Q: The target is a DUF5622 domain-containing protein from Sulfolobaceae.

Target sequence: MLKHGKYIYVDLGNKYLKVRVLKSRDENSPDRYVLTRFVTKYRPRNVEIVKLDNLPIEVRDKITNYFL

Starting nanobody binder, numbered sequentially: QVQLVESGGGSVQAGGSLRLSCAASGSLSDFLLVGWFRQAPGKEREGVAALLTKDGTTYYADSVKGRFTVSLDNAKNTVYLQMNSLKPEDTALYYCAATDELPINPLDREFWGYWGQGTQVTVSA

Predicted complex (target, then binder):
């Protein structure tokens, strides 16, 4: 079963969180970001990496509360 | 690959209580969220309650807050839904569910990928 959207990684400082981005949703909407369980300490290659501060506040708060 | 099996459904008069159980073939704590959805005839499947497996944080639909409680027993690998003060409007097929994703709205059905077959709850006036 194929999920729509693309994966990015969010730089958390000491680790990277895989996040699914729903391209059909508005760029400023927090609900375009779906957090996944996958975290790695290794910088991923050939994939977009974004800073935590570049995400909508609601998304940053969820990441901070659950993954930090 | 994981199987979810609900039990505990049945018929009850308004004001009564039921407890639903969901047993899993794999560890429920390996998911980000576990929880319950329901579908009444002619309606879309809607989120009822969800639980973050990491810390036990719960989320409820407004229609069930204060009446329903979701819980997870890791030792028994079972998620429960305690339903109190039941109303005829709670009549539905109740599904156990799990997901590896955490959307902004944890009760958004779109992001849940593992489902049981459902157990019927019928509440008579």

A: All structures and binding effects here are computational predictions, not experimental measurements.

Q: The binder's Leu32, in CDR1, rests against the target's Thr36, Arg37 and Tyr66. Would p.Leu32Arg loosen its grip?

A: Yes, the predicted grip loosens sharply, and no reliable pose emerges. A positive charge beside target Arg37 is probably unwelcome. The starting design remains the template.

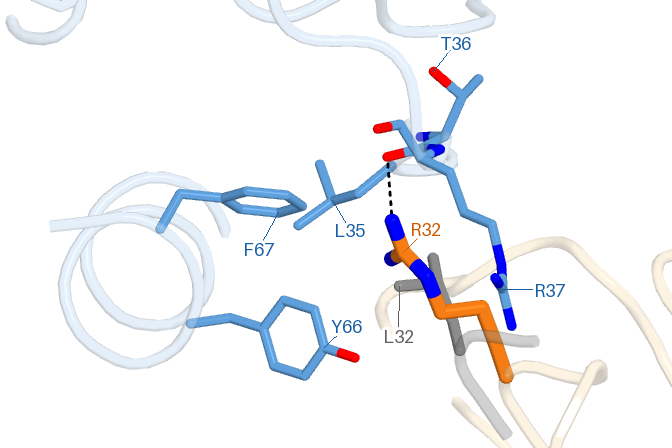
The p.Leu32Arg site near target Thr36, Arg37 and Tyr66, with the old side chain gray, the new orange and the target blue. These views use one predicted model apiece and draw its polar contacts as dashes; the text counts only contacts that most of the models share.

Q: Binder Thr53, in CDR2, only grazes target Tyr66. Would p.Thr53Val, with p.Leu32Met at the previous site, leave binding unaffected?

A: No, predicted binding rises, and this becomes the template. Met32 keeps leucine's contacts and adds target Phe67, perhaps through its flexible reach. Val53 makes no lasting contact, while binder Asp100 gains a salt bridge to target Lys3. Neither substitution can be credited alone.

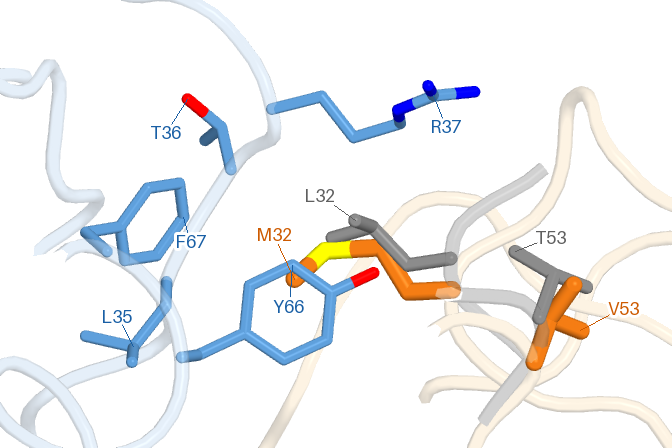
Substitutions p.Leu32Met and p.Thr53Val, with target Thr36, Arg37, Tyr66 and Phe67.

Q: In CDR3, binder Leu102 pairs backbones with target Leu35 and lies against Leu35, Lys62 and Tyr66. Could p.Leu102Arg, with p.Met32Phe beside target Phe67, tighten the hold?

A: No, the modelled hold is far looser, without a dependable pose. Arginine may be a poor fit for a greasy site flanked by target Lys62, though phenylalanine could contribute.

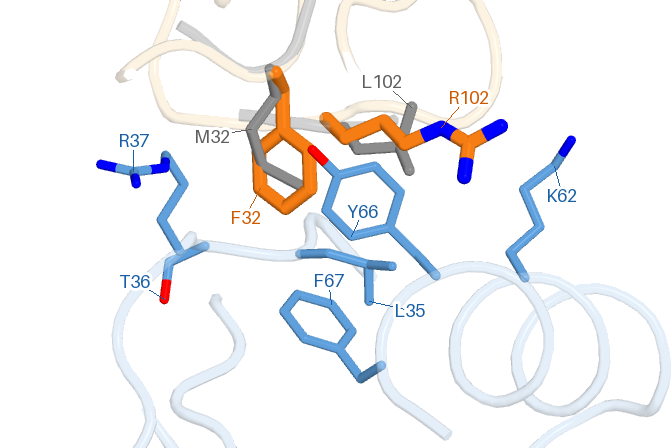
Substitutions p.Met32Phe and p.Leu102Arg, with target Leu35, Lys62, Tyr66 and Phe67.

Q: Binder Phe31 brushes target Arg37 and Tyr66; Ile104 contacts Pro30, Asp31, Glu58, Val59 and Lys62; Phe111 covers Leu22 and Val34. What do p.Phe31Ile, p.Ile104Leu and p.Phe111Lys do to predicted binding?

A: Decline. Ile31 grazes only Arg37, and Leu104 loses Val59 but adds a backbone hydrogen bond to Lys62. Lys111 keeps its packing and bonds to the target's Asp31 backbone, yet sits near Arg25, possibly causing repulsion. Binder Asp30 and Met32 also lose contacts.

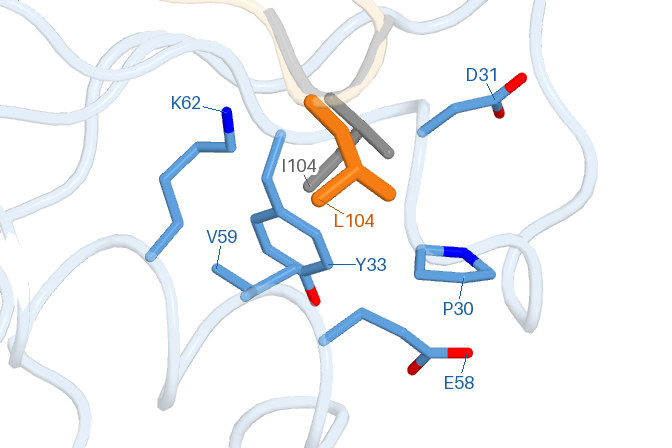
The p.Ile104Leu site, with target Pro30, Asp31, Glu58, Val59 and Lys62.

Q: Binder Asp30 hydrogen-bonds through its backbone to target Arg37, and Lys54 leans on target Tyr66 and bonds to its backbone. Would p.Asp30Glu, p.Phe31Arg and p.Lys54Asn together weaken the grip?

A: Yes, greatly: the prediction finds no trustworthy pose. Arg31 may repel target Arg37, and asparagine may be too short to replace lysine.

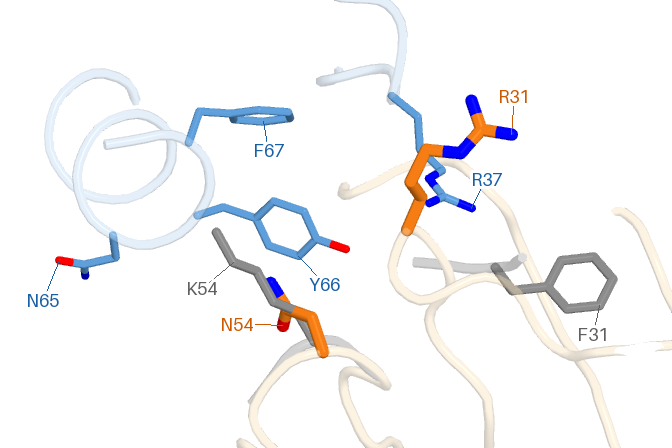
Substitutions p.Lys54Asn and p.Phe31Arg laid onto the template's pose, near target Arg37 and Tyr66.

Q: Is it true that p.Phe111Tyr, on the ring covering target Leu22 and Val34, leaves binding unaffected?

A: No, predicted binding drops steeply. Tyr111 keeps both contacts and adds a hydrogen bond to target Arg25, so the contacts don't explain the loss. Partly burying a hydroxyl might be costly.

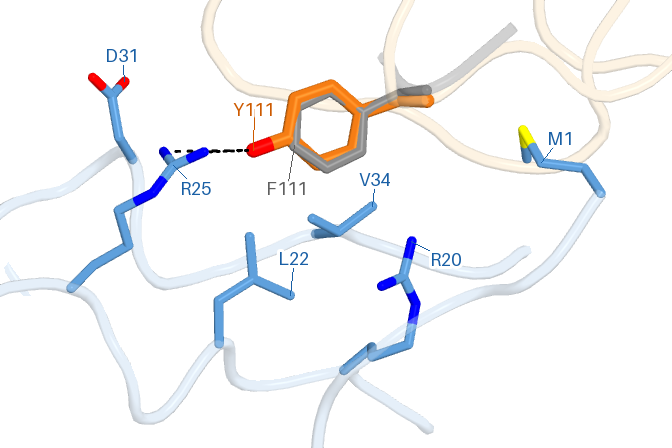
The p.Phe111Tyr site, with target Leu22, Arg25 and Val34.

Q: Binder Glu101 touches target Val34 and forms salt bridges with Lys3 and Arg20. Could p.Glu101Asp, with p.Ile104Asp near target Asp31 and Glu58, give a tighter hold?

A: No, a much looser one is predicted, with no credible pose. The shorter Asp101 may miss its partners, and Asp104 would bring negative charge to an acidic patch.

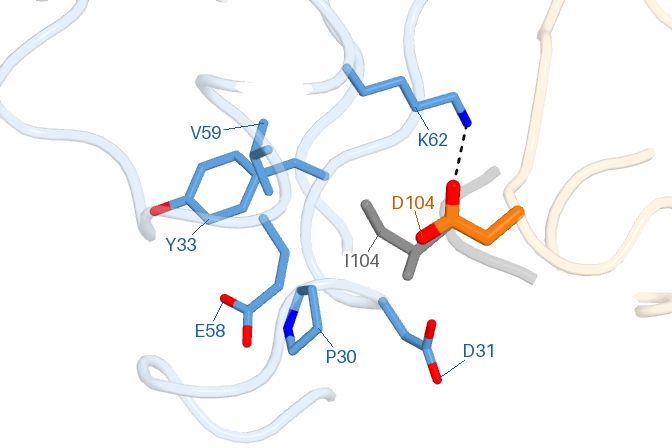
The p.Ile104Asp site, with target Pro30, Asp31, Glu58 and Lys62.

Q: The next step pairs p.Met32Phe, beside target Tyr66 and Phe67, with p.Ile104Tyr, beside Val59 and Lys62. What is the predicted effect?

A: Decline. Phe32 keeps methionine's contacts. Tyr104 gains a backbone bond to Lys62 but stops packing against it and Val59, perhaps because of its bulk. The binder's Asp100 also loses target Lys3, and its Leu102 loses Lys62.

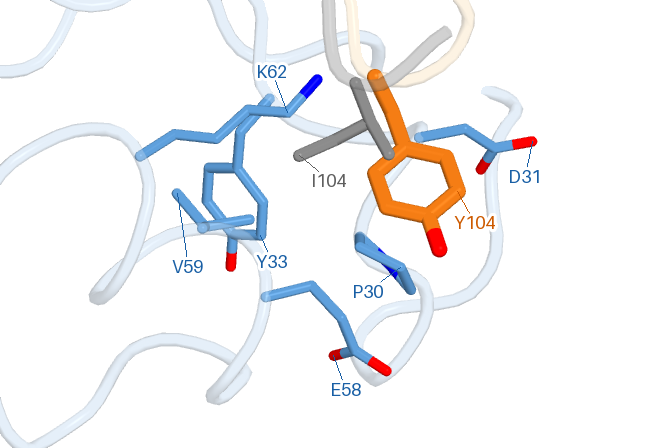
The p.Ile104Tyr site, with target Pro30, Asp31, Val59 and Lys62.

Q: Binder Asp30 holds target Arg37 only through a backbone bond. Would p.Asp30Trp cost any grip?

A: No, the predicted grip tightens, making this the template. Trp30 keeps the bond and also lies against Arg37. A broad aromatic ring suits arginine's flat, charged end, which plausibly explains the gain.

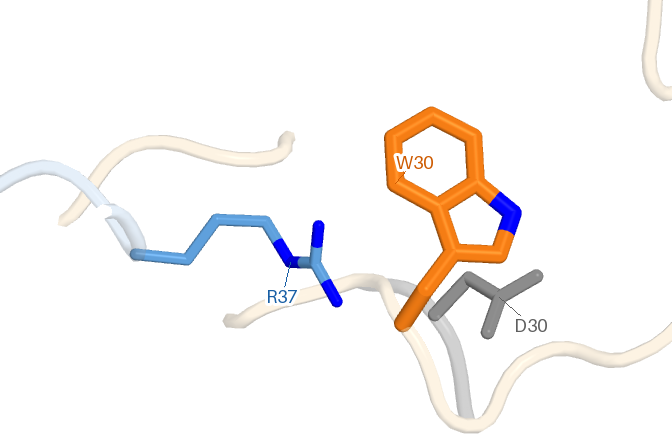
The p.Asp30Trp site, with target Arg37.

Q: Binder Met32 and Leu52 both press on target Tyr66. Would p.Met32His with p.Leu52Gly leave binding unaffected?

A: No, computed binding falls heavily and the pose becomes uncertain. Glycine removes a side chain and histidine is more polar, so both probably erode the hydrophobic cover on Tyr66.

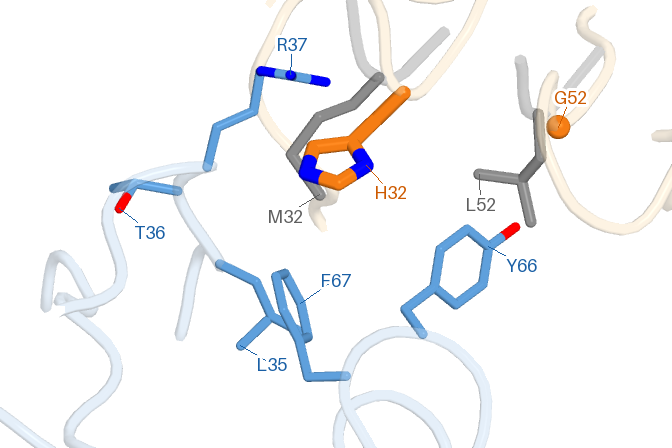
Substitutions p.Met32His and p.Leu52Gly, with target Arg37, Tyr66 and Phe67.

Q: Binder Trp30, Leu52 and Asp100 engage target Arg37, Tyr66 and Lys3, respectively. Could p.Trp30Asn, p.Leu52Val and p.Asp100Leu tighten the hold?

A: No, the predicted hold is far looser. Val52 still reaches Tyr66, but Asn30 keeps only the backbone bond, and Leu100 merely skims Thr36 and Arg37. Both binder salt bridges to Lys3 disappear, which likely compounds the lost tryptophan packing.

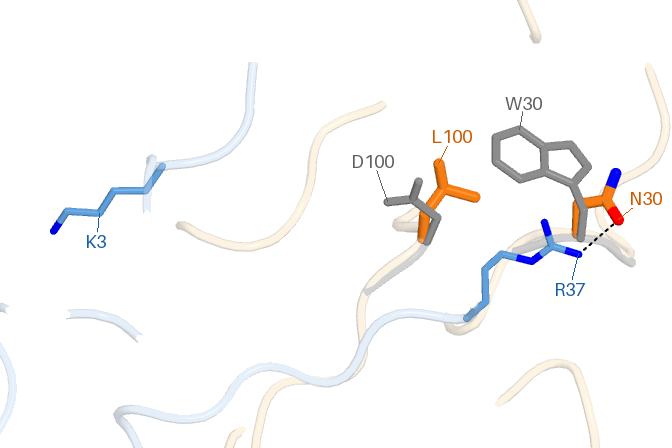
Substitutions p.Asp100Leu and p.Trp30Asn, with target Lys3 and Arg37.

Q: Binder Asp100 pairs with target Lys3, and Glu110 with Arg25. What is predicted for p.Asp100Gln with p.Glu110Asp?

A: Decline, a large one. Gln100 only brushes target Leu35, Thr36 and Arg37. Asp110 switches from Arg25 to Lys3, which binder Glu101 loses. One new salt bridge apparently cannot replace the original network.

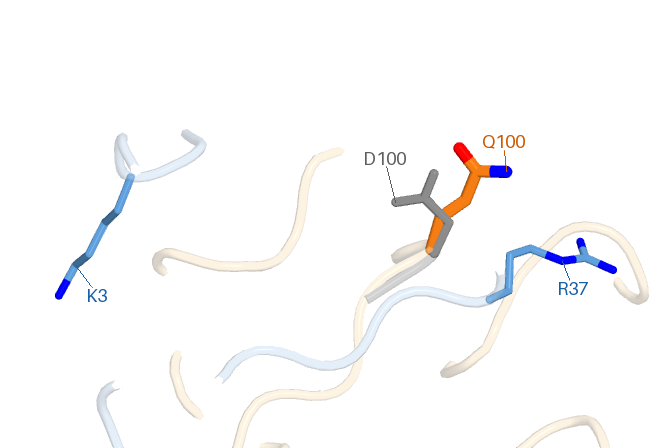
The p.Asp100Gln site, with target Lys3 and Arg37.

Q: Binder Leu52 touches target Tyr66, Thr57 has no stable partner, and Ile104 sits by target Pro30, Asp31 and Lys62. Would p.Leu52Ile, p.Thr57Tyr and p.Ile104Asn loosen the grip?

A: No, the modelled grip tightens, and this becomes the template. Ile52 stays on Tyr66, Tyr57 grazes it, and binder Asp55 now packs and hydrogen-bonds there. Asn104 keeps Pro30 and bonds to Asp31 and, through backbone, Lys62. These bonds may outweigh packing lost at binder positions 32, 102 and 104, but no substitution is isolated.

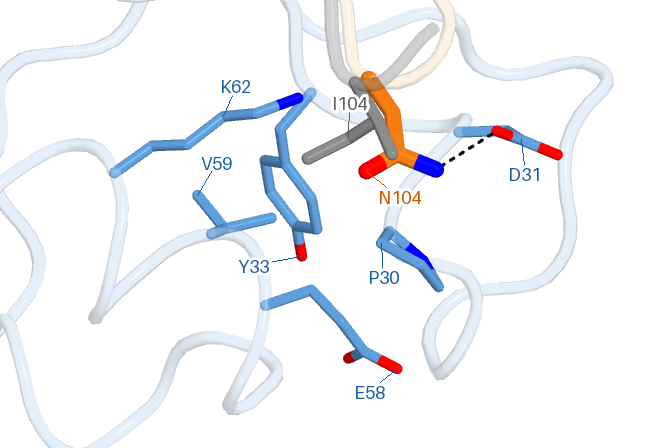
The p.Ile104Asn site, with target Pro30, Asp31 and Lys62.

Q: Binder Trp30 lies on target Arg37, and Met32 now touches Arg37 and Phe67. Would p.Trp30Asp with p.Met32Tyr leave binding unaffected?

A: No, predicted binding drops sharply. Tyr32 keeps those contacts and adds packing and a hydrogen bond at target Thr36. However, Asp30 retains only its backbone bond and binder Asp55 leaves Tyr66. Losing tryptophan probably accounts for part of the fall.

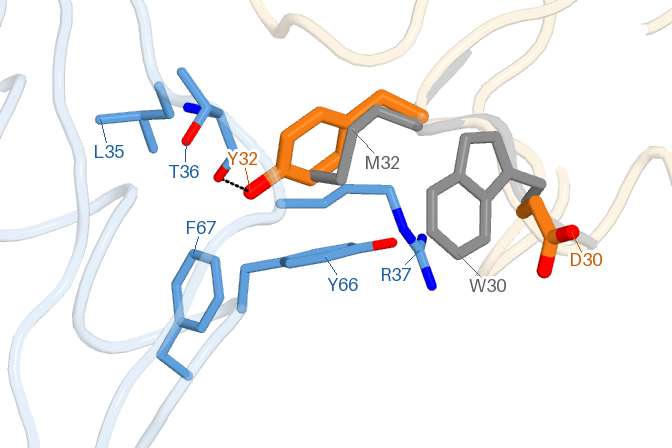
Substitutions p.Met32Tyr and p.Trp30Asp, with target Thr36, Arg37, Tyr66 and Phe67.

Q: Could p.Ile52Tyr, against target Tyr66, and p.Asp100Tyr, at the salt bridge to target Lys3, strengthen the hold?

A: No, it is predicted to be far weaker. Tyr52 still touches Tyr66, but binder Asp55 is detached from it. Tyr100 packs and pairs backbones with target Arg37, apparently poor compensation for the missing salt bridge.

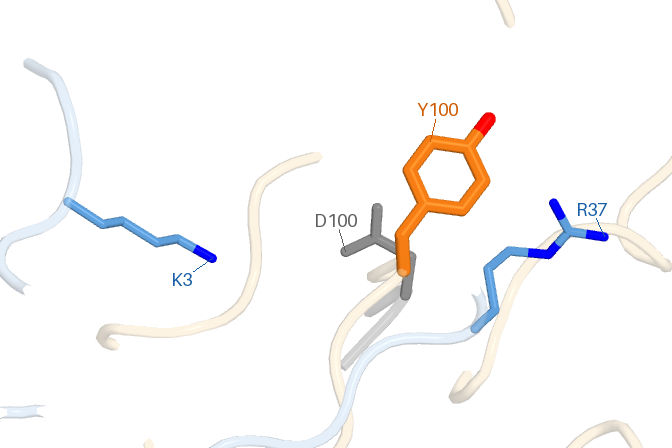
The p.Asp100Tyr site, with target Lys3 and Arg37.

Q: Binder Pro103 makes a backbone hydrogen bond to target Lys62. What is the predicted consequence of p.Pro103Ile?

A: Decline, and a steep one. Ile103 touches target Val34 instead, and both it and binder Asn104 lack the backbone bonds to Lys62. Proline's rigidity probably holds the loop in shape for them.

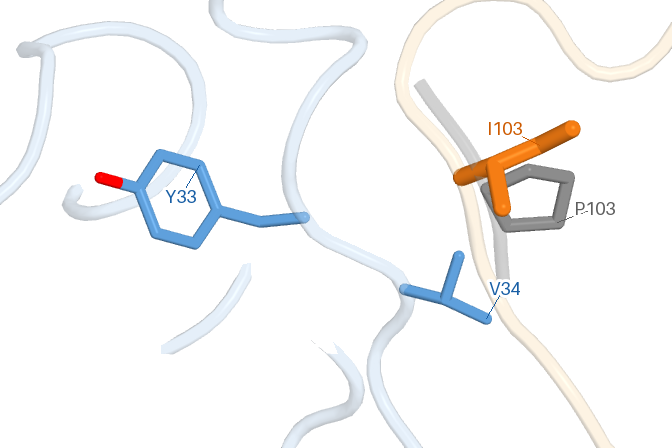
The p.Pro103Ile site, with target Tyr33 and Val34.

Q: Binder Leu102 contacts target Leu35 and Tyr66, while Asn104 bonds to Asp31 and Lys62. Would p.Leu102Met with p.Asn104Pro loosen the grip?

A: Yes, the predicted grip loosens. Met102 preserves leucine's contacts. Pro104 keeps the Lys62 bond and rests on target Asp31 and Tyr33, but cannot donate a hydrogen bond to Asp31. That may matter, as may binder Asp55 leaving Tyr66.

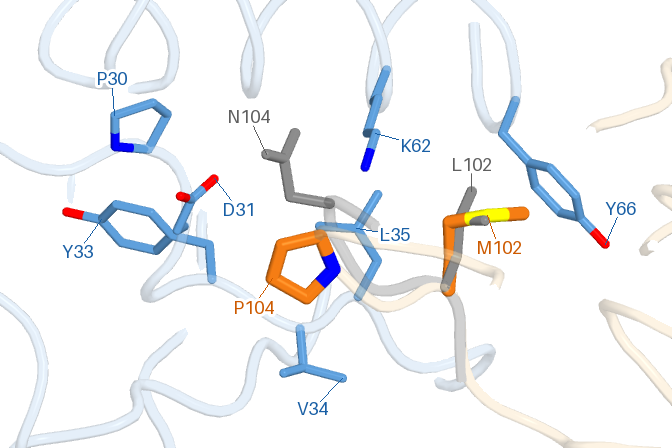
Substitutions p.Asn104Pro and p.Leu102Met, with target Asp31, Tyr33, Leu35, Lys62 and Tyr66.

Q: Which design is best overall?

A: The template carrying p.Asp30Trp, p.Leu32Met, p.Leu52Ile, p.Thr53Val, p.Thr57Tyr and p.Ile104Asn. It is predicted to bind far better than the start, with a confidently modelled interface.

Final sequence: QVQLVESGGGSVQAGGSLRLSCAASGSLSWFMLVGWFRQAPGKEREGVAALIVKDGYTYYADSVKGRFTVSLDNAKNTVYLQMNSLKPEDTALYYCAATDELPNNPLDREFWGYWGQGTQVTVSA

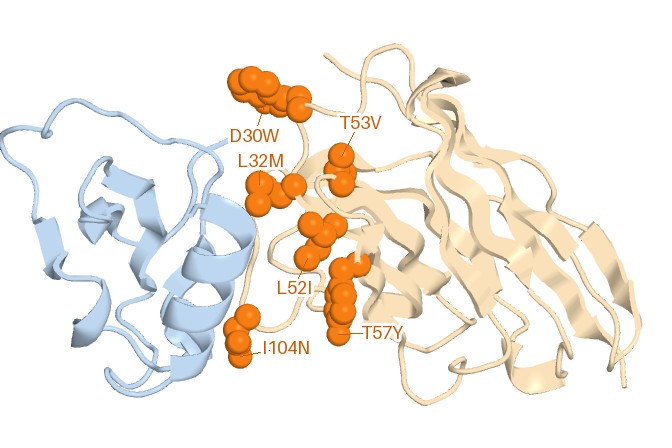
The final complex, with the target pale blue, the binder pale orange and the changed side chains as orange spheres.

Q: What does this target want from a binder?

A: The predictions favor tryptophan at binder position 30 against target Arg37, and a flexible hydrophobic residue at 32 reaching Phe67. Target Tyr66 is well served by the binder's Ile52, Lys54, Asp55 and Leu102, the last also pairing backbones with Leu35.

In CDR3, they favor acids at 100, 101 and 110 facing target Lys3, Arg20 and Arg25, proline at 103, and phenylalanine at 111 over Leu22 and Val34. A neutral hydrogen-bond donor seems to suit 104, beside target Asp31.

They disfavor arginine at 32, a hydroxyl at 111 and isoleucine at 103. Less certainly, since these changes came in combinations, they argue against removing the charge at 100, shortening the acids at 101 and 110, and placing arginine at 102 or an acid at 104.